# Fitting a minibinder to the molybdopterin synthase catalytic subunit

This site on the molybdopterin synthase catalytic subunit of Pseudomonadota mixes exposed aromatic and aliphatic side chains with charged ones. A binder has to cover the nonpolar surface while leaving nearby charges either solvated or paired.

Target sequence: MSVTVTDNDISPGDLATAFYASNPHGAVTTFTGFVRDFNSQGDVETLHLECYVEMAERVLNDLGAEARRRFDLKAWQIVHRFGSLSSETPIVFVATSADHRAEAFSACEFVMDTLKTDAPFWKREDSEGDGQWVTVAARDIDRRQRWDTKDLVS

Starting binder, 89 residues: DKDVDELVKFIKFFIRMWQRLPPQSKSHAKQLAKFYIDKFTTKEERKELKKEIKKMMKKYDDEALKFLKELLKFIEELEEEEEEEEEED

Predicted starting complex, target first:
């Protein structure tokens, strides 16, 4: 059960392999998020993720611990990159392990939905040398709020 | 206190980035700062954090000073809520 926040490249395949070796019980879910393709919205060349690492680590550790309590996880891992990333570079890896697949799937979704709004990462996209900050989308806010209501899928 | 020191560093980091943020990101960042104070501090730590915020208010002006005032007010509101809950017991 660990958090890594790094400005180094991450290797989701190696992370997944190590996670399986450590605790291969029941069901495991993995998720990898990538820098999106820039082609559909223009000429963005680089994504910049700014954060204060110590606060990000604390937020993500609390998030992993909450996921463990909510979904009775056997293990979890969150690895998140910051710094400058090119298109199609891995940004985030999440792994969750539980006795049954429903809990493993739900926990991974909970972690991703929550970290997109609650974690202290700010995105800036460069295009032709200019930077523009990316705001949190309304869809991300809506997905986060699902987990706070009694209307959560039960 | 390390938790207070980390929050002070986060607030300073945030102030440095402030002029480069669009309005929506500024609003989200203010909400995160309040959320982190509420979630990650004890009553004792919040008293120390108020002292540190008041020190920072002497060094900053304009939007940064306004932000610091909002955080101070939020901490005071948390203290009032805690006092009300204790009185209900």
């Amino acid at each position: 059960m660990s958090v890594t926040v790094t400005d180094n490249d991450i290797s989701p395949g190696d992370l997944a392999t190590a996670f399986y070796a450590s605790n291969p019980h029941g069901a495991v879910t993995t998720f990898t998020g990538f820098v999106r393709d820039f082609n559909s919205q223009g000429d963005v060349e680089t994504l910049h993720l700014e954060c204060y690492v110590e606060m990000a680590e604390r937020v993500l550790n609390d998030l992993g611990a909450e996921a463990r309590r909510r979904f009775d996880l056997k293990a979890w891992q969150i690895v998140h990159r910051f710094g400058s990333l090119s298109s199609e570079t891995p940004i985030v890896f999440v792994a969750t392990s539980a006795d049954h697949r429903a809990e493993a799937f739900s926990a991974c979704e909970f972690v991703m939905d929550t970290l997109k709004t609650d974690a202290p990462f700010w995105k800036r996209e460069d295009s032709e040398g200019d930077g523009q900050w990316v705001t949190v989308a309304a869809r991300d806010i809506d997905r986060r709020q699902r987990w706070d209501t009694k209307d959560l899928v039960s | 206190d390390k938790d207070v020191d980390e929050l002070v560093k986060f607030i300073k980091f945030f102030i440095r980035m402030w002029q480069r943020l669009p309005p929506q990101s500024k609003s989200h960042a203010k909400q995160l700062a309040k959320f982190y104070i509420d979630k990650f501090t004890t009553k004792e730590e919040r008293k120390e954090l108020k002292k540190e915020i008041k020190k920072m208010m002497k060094k900053y002006d304009d939007e940064a000073l306004k932000f610091l005032k909002e955080l101070l007010k939020f901490i005071e509101e948390l203290e009032e809520e805690e006092e009300e809950e204790e009185e209900e017991d």

The binder's first two helices and their connecting loop lie across target Y52, M55, W122 and W133, near E50, R58 and D62. All structures and binding changes here are computational predictions, not observations. Each design is made from the best so far, called the reference, and compared with it.

## L7Q, F10H and F35Y

The predicted outcome of L7Q, F10H and F35Y is a large loss of binding. In the reference, helix 1 puts L7 against target M55 and F10 against Y52, M55 and W122, while F35 on helix 2 only grazes target D118. The variant has no reliable pose. Making two neighbouring nonpolar contacts polar may be costly, but no substitution can be blamed individually.

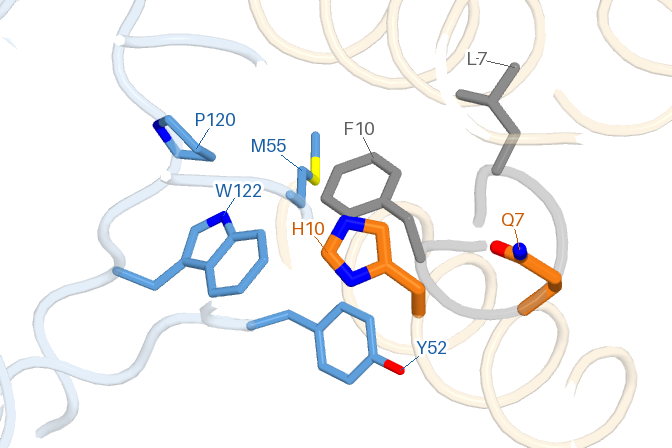
F10H and L7Q near target Y52, M55, P120 and W122, with old side chains gray, new ones orange and target residues blue. In every panel, a dashed line is a polar contact in that particular model; the discussion ignores those that don't recur across predictions.

## F13T and L21I

With F13T and L21I, the binder is predicted to hold far more loosely. F13 on helix 1 rests on target C51, Y52 and W122, and loop residue L21 on W133. The variant cannot be placed with confidence. Threonine is short and a poor helix former, so it plausibly fails to span that patch, although isoleucine's branching could also matter.

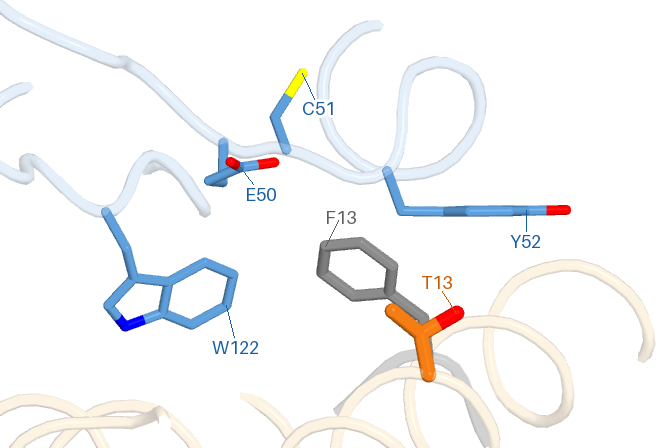
F13T beside target E50, C51, Y52 and W122, with the variant laid onto the earlier design's pose.

## A29R, L32R and Y36L

Making A29R, L32R and Y36L would probably compromise binding severely. On helix 2, A29 skims target W122 and L32 leans on D118. Y36 covers target M55, V59 and P120 and hydrogen-bonds to the D118 backbone. No dependable pose remains. Leucine cannot make that side-chain bond, and the arginines may crowd the interface.

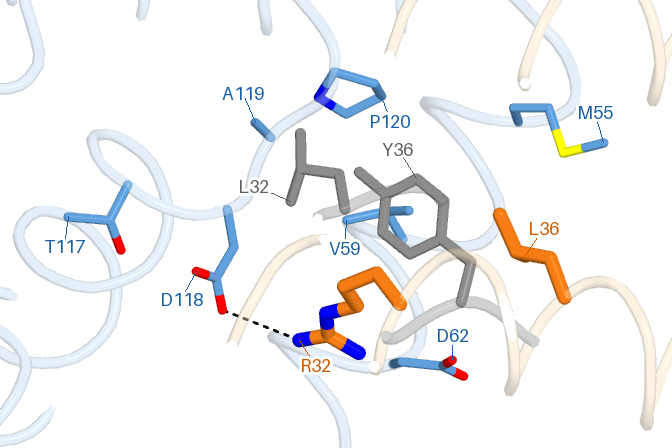
Y36L and L32R near target M55, V59, D62 and T117 to P120.

## F10R, R20K and F35Y

F10R, R20K and F35Y bring a large predicted loss, and the pose becomes uncertain. Arginine puts a charge where F10 meets nonpolar target surface. R20 on helix 1 forms a salt bridge with target E50, lies on W133 and bonds to its backbone. Lysine keeps the charge but lacks the flat guanidinium group. Either could hurt, as could F35Y, present in both this loss and design 1.

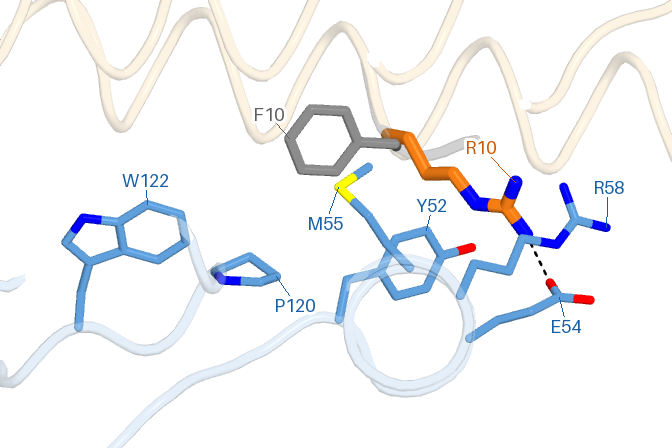
F10R among target Y52, E54, M55, R58, P120 and W122.

## A29T and Q31R

A29T and Q31R give a binder predicted to bind more tightly. Where alanine hardly reaches target W122, T29 both packs against it and hydrogen-bonds to it. Position 31, also on helix 2, has no consistent target contact before or after. Threonine's methyl and hydroxyl are therefore the likelier source of the gain, though they are not tested alone. Both substitutions enter the reference.

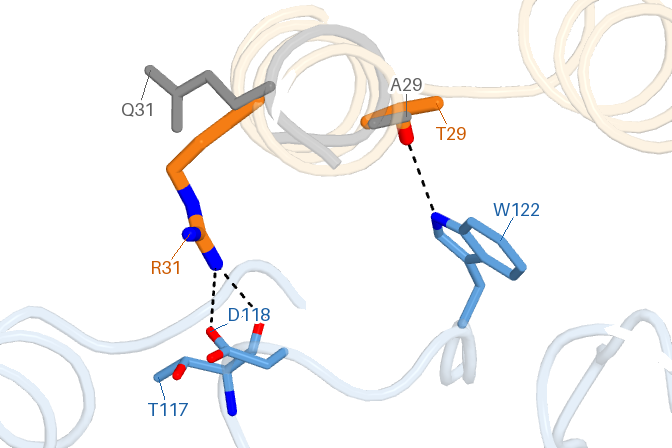
A29T and Q31R near target T117, D118 and W122.

## E6G, L7V and L21K

With E6G, L7V and L21K, binding would probably be weakened. Glycine removes a like-charge pairing with target E54 but only brushes Y52, and it may loosen helix 1. The shorter V7 loses leucine's contact with target M55, while K21 still lies on W133. Binder H28 also loses its hydrogen bond to the target T117 backbone. Thinner packing seems to outweigh any relief of repulsion.

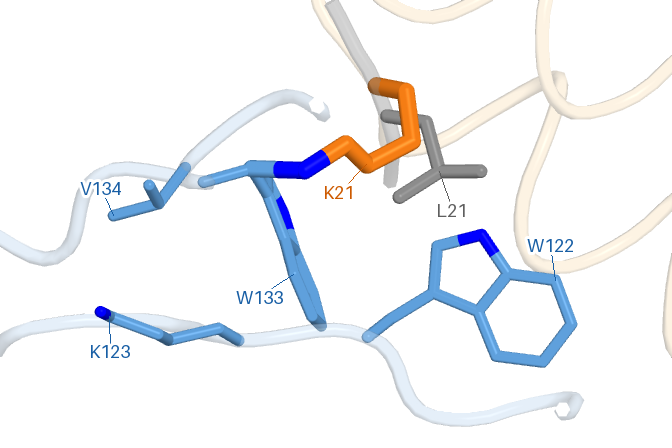
L21K beside target W122, K123, W133 and V134.

## F10Y, F13R and K39A

The computed outcome of F10Y, F13R and K39A is a large loss, with no trustworthy pose. Tyrosine adds a hydroxyl where F10 now sits against target M55, P120 and W122. Arginine replaces the ring covering C51, Y52 and W122, and alanine removes the salt bridge from K39, on helix 2, to target D62. Their effects cannot be separated.

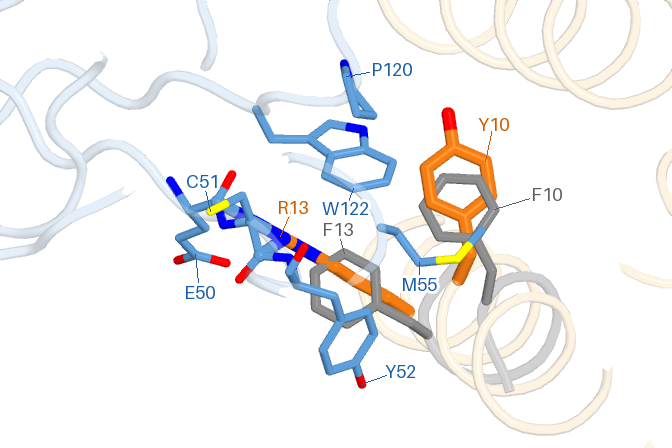
F10Y and F13R near target E50, C51, Y52, M55, P120 and W122.

## F10W, M17F and K39Q

Given F10W, M17F and K39Q, the binder is expected to hold much more weakly, and its placement is unresolved. Tryptophan may be too large for the space F10 occupies. On helix 1, flexible M17 fits against target E50, W122 and W133, where a rigid ring may not. Glutamine also gives up the charge pairing with target D62.

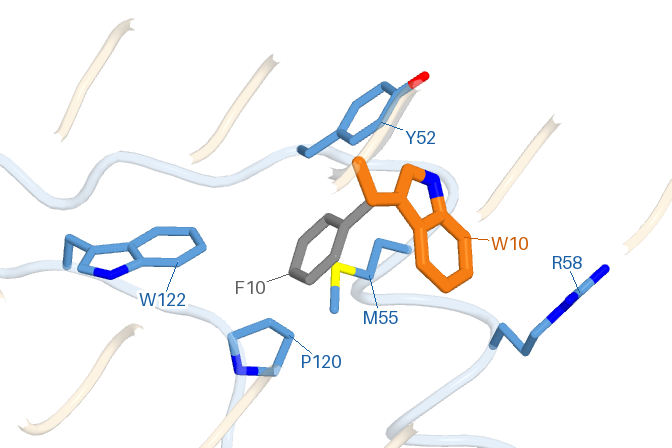
F10W among target Y52, M55, R58, P120 and W122.

## F10H, F13M and F14S

Introducing F10H, F13M and F14S would probably improve binding greatly. H10 keeps contact with target M55 and W122 but leaves P120. M13 retains C51, Y52 and W122 and adds E50. S14 packs on target W122, which F14 does not steadily touch in the reference. Smaller side chains may let helix 1 settle around that tryptophan.

All three are carried forward. F10H also appears in design 1, so that predicted loss must depend on its companions or on the surrounding sequence.

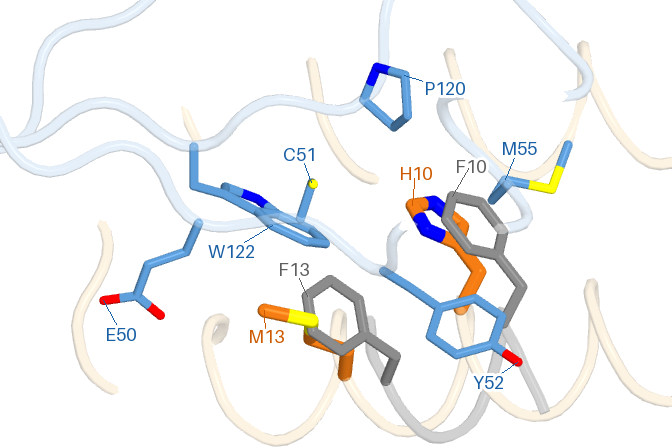
F13M and F10H near target E50, C51, Y52, M55, P120 and W122.

## K9N, M17R and E88N

K9N, M17R and E88N produce a large predicted loss and leave no credible pose. K9 on helix 1 lies along target Y52, whereas E88 on helix 4 has no lasting contact. M17R is a reasonable suspect: despite nearby target E50, it brings a bulky charged group into methionine's place against W122 and W133.

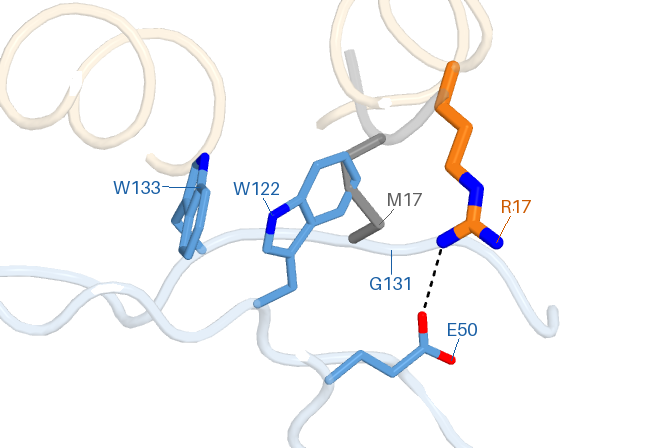
M17R near target E50, W122, G131 and W133.

## H10R, L21F and R31K

With H10R, L21F and R31K, the predicted hold is far looser and the pose unreliable. In the reference, H10 touches target M55 and W122, L21 touches W122 and W133, and R31 just grazes T117. As in design 4, arginine at position 10 accompanies a large loss, suggesting that a long cation fits poorly there, though it is never tried alone.

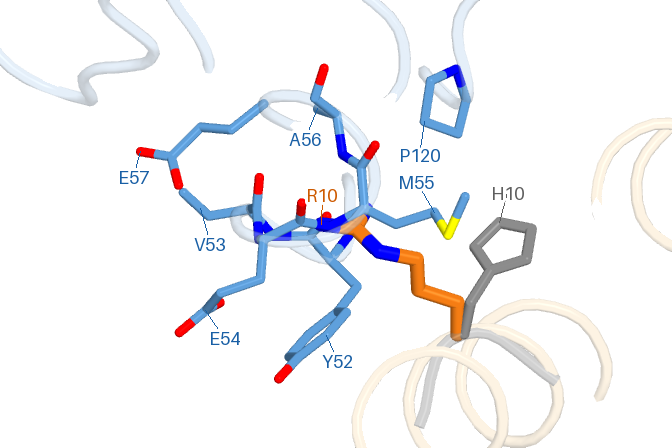
H10R near target Y52 to E57 and P120, with the variant laid onto the earlier design's pose.

## D3I, E6L and M13F

Making D3I, E6L and M13F would probably strengthen binding. D3 and E6, early in helix 1, both surrender salt bridges to target R58. I3 scarcely reaches that residue, but L6 packs against Y52, E54, M55 and R58, and binder L7 regains M55. The restored F13 covers target C51, Y52 and W122 without methionine's E50 contact.

Broader nonpolar packing apparently outweighs the salt bridges and the loss of binder H28's bond to the target T117 backbone. This design becomes the reference.

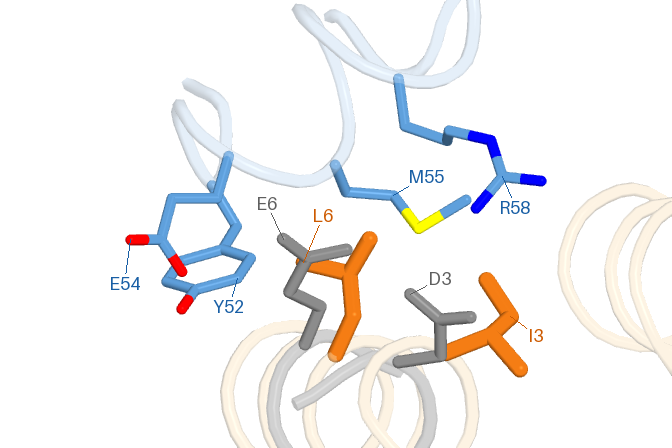
E6L and D3I near target Y52, E54, M55 and R58.

## K9N, L21F and D62G

The modelled outcome of K9N, L21F and D62G is a loss of binding. N9 stays on target Y52 and adds a hydrogen bond, and F21 adds target R124 to W122 and W133. However, binder M17 leaves W133, R20 loses its bond to the W133 backbone, and Q24 leaves target T135. The larger ring may displace its neighbours. The binder's own D62, in a loop, has no steady target contact as either residue.

Because a pose survives here, neither K9N nor L21F seems sufficient to explain the unresolved poses of designs 10 and 11.

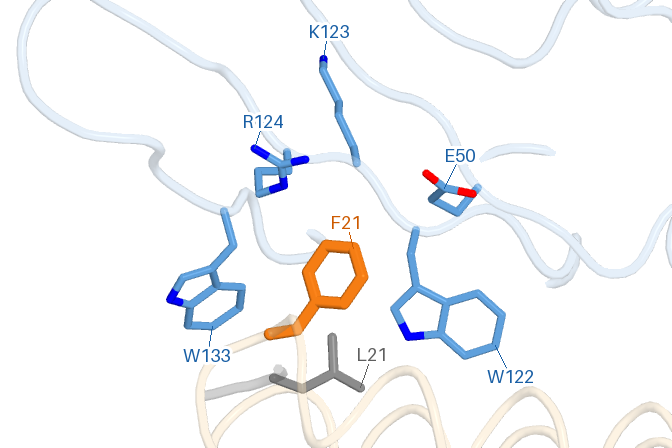
L21F among target E50, W122, K123, R124 and W133.

## F13K, Y36H and F40M

With F13K, Y36H and F40M, the binder is predicted to bind about as well as the reference, which stays in place. K13 keeps target C51, Y52 and W122 and adds a salt bridge to E50. H36 reproduces tyrosine's packing and its bond to the target D118 backbone. M40, on helix 2, keeps target M55, R58 and V59 but loses D62.

Binder K39 also loses its salt bridge and approaches target R144, a like charge, while L6 leaves M55. Gains and losses may cancel.

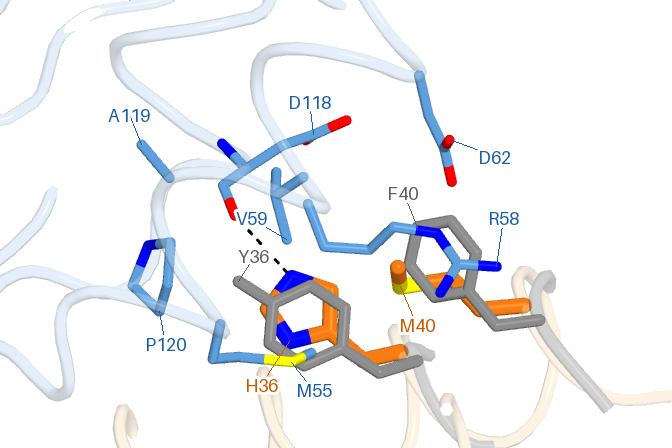
Y36H and F40M near target M55, R58, V59, D62, D118, A119 and P120.

## P22L and F40H

P22L and F40H would probably weaken binding sharply. Loop residue P22 rests on target W133, which leucine hardly reaches. F40 covers target M55, R58, V59 and D62, whereas the smaller, polar histidine only grazes R58 and D62. Binder T29 loses its bond to W122 and L7 its contact with M55. Both ends of the interface appear to loosen, despite new contacts from binder H28 to target T117 and D118.

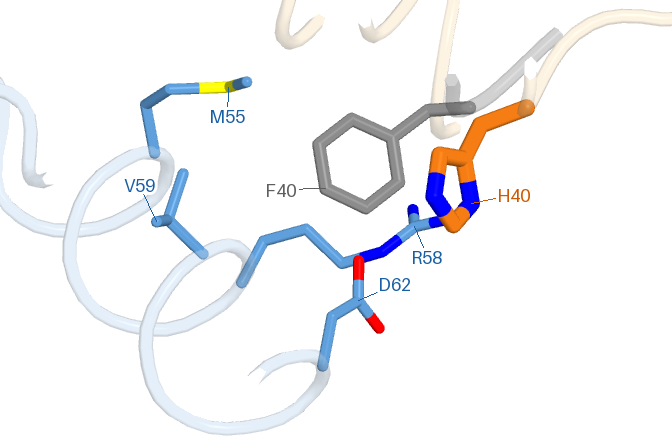
F40H beside target M55, R58, V59 and D62.

## What the target asks of a binder

Design 12 is the best overall, with a confidently modelled interface and predicted binding far better than the start. It carries D3I, E6L, F10H, F14S, A29T and Q31R.

Final sequence: DKIVDLLVKHIKFSIRMWQRLPPQSKSHTKRLAKFYIDKFTTKEERKELKKEIKKMMKKYDDEALKFLKELLKFIEELEEEEEEEEEED

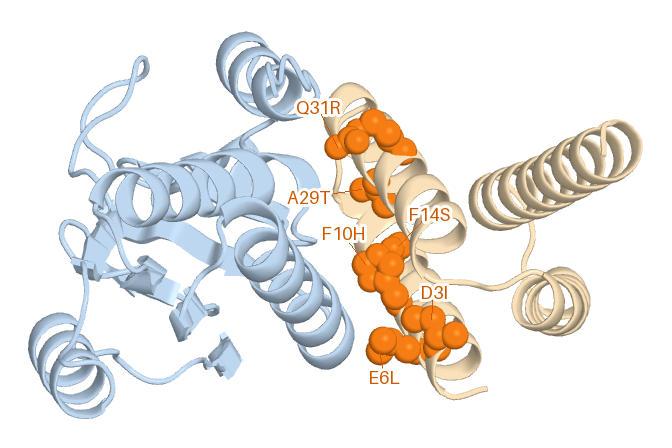
The final complex, with the target pale blue, the binder pale orange and side chains that differ from the start as orange spheres.

Since every design combines substitutions, preferences at single positions remain inferences. Around target Y52 and M55, the predictions favor leucines at binder positions 6 and 7, even at the price of salt bridges to R58. Around target W122, they favor a compact ring at 10, serine at 14 and threonine at 29. Position 13 appears to need reach, which phenylalanine, methionine and lysine all supply.

Target W133 is best served by keeping binder M17, R20, L21 and P22. On helix 2, the predictions favor a hydrogen-bonding ring at 36, tyrosine or histidine, and a sizeable nonpolar residue at 40, phenylalanine or methionine. Binder K39 pairs with target D62, although that bridge may be dispensable.

The substitutions to avoid, on this evidence, are arginine or larger rings at 10, threonine or arginine at 13, bulkier residues at 17, phenylalanine at 21, and those that withdraw packing at 7, 22, 36 or 40.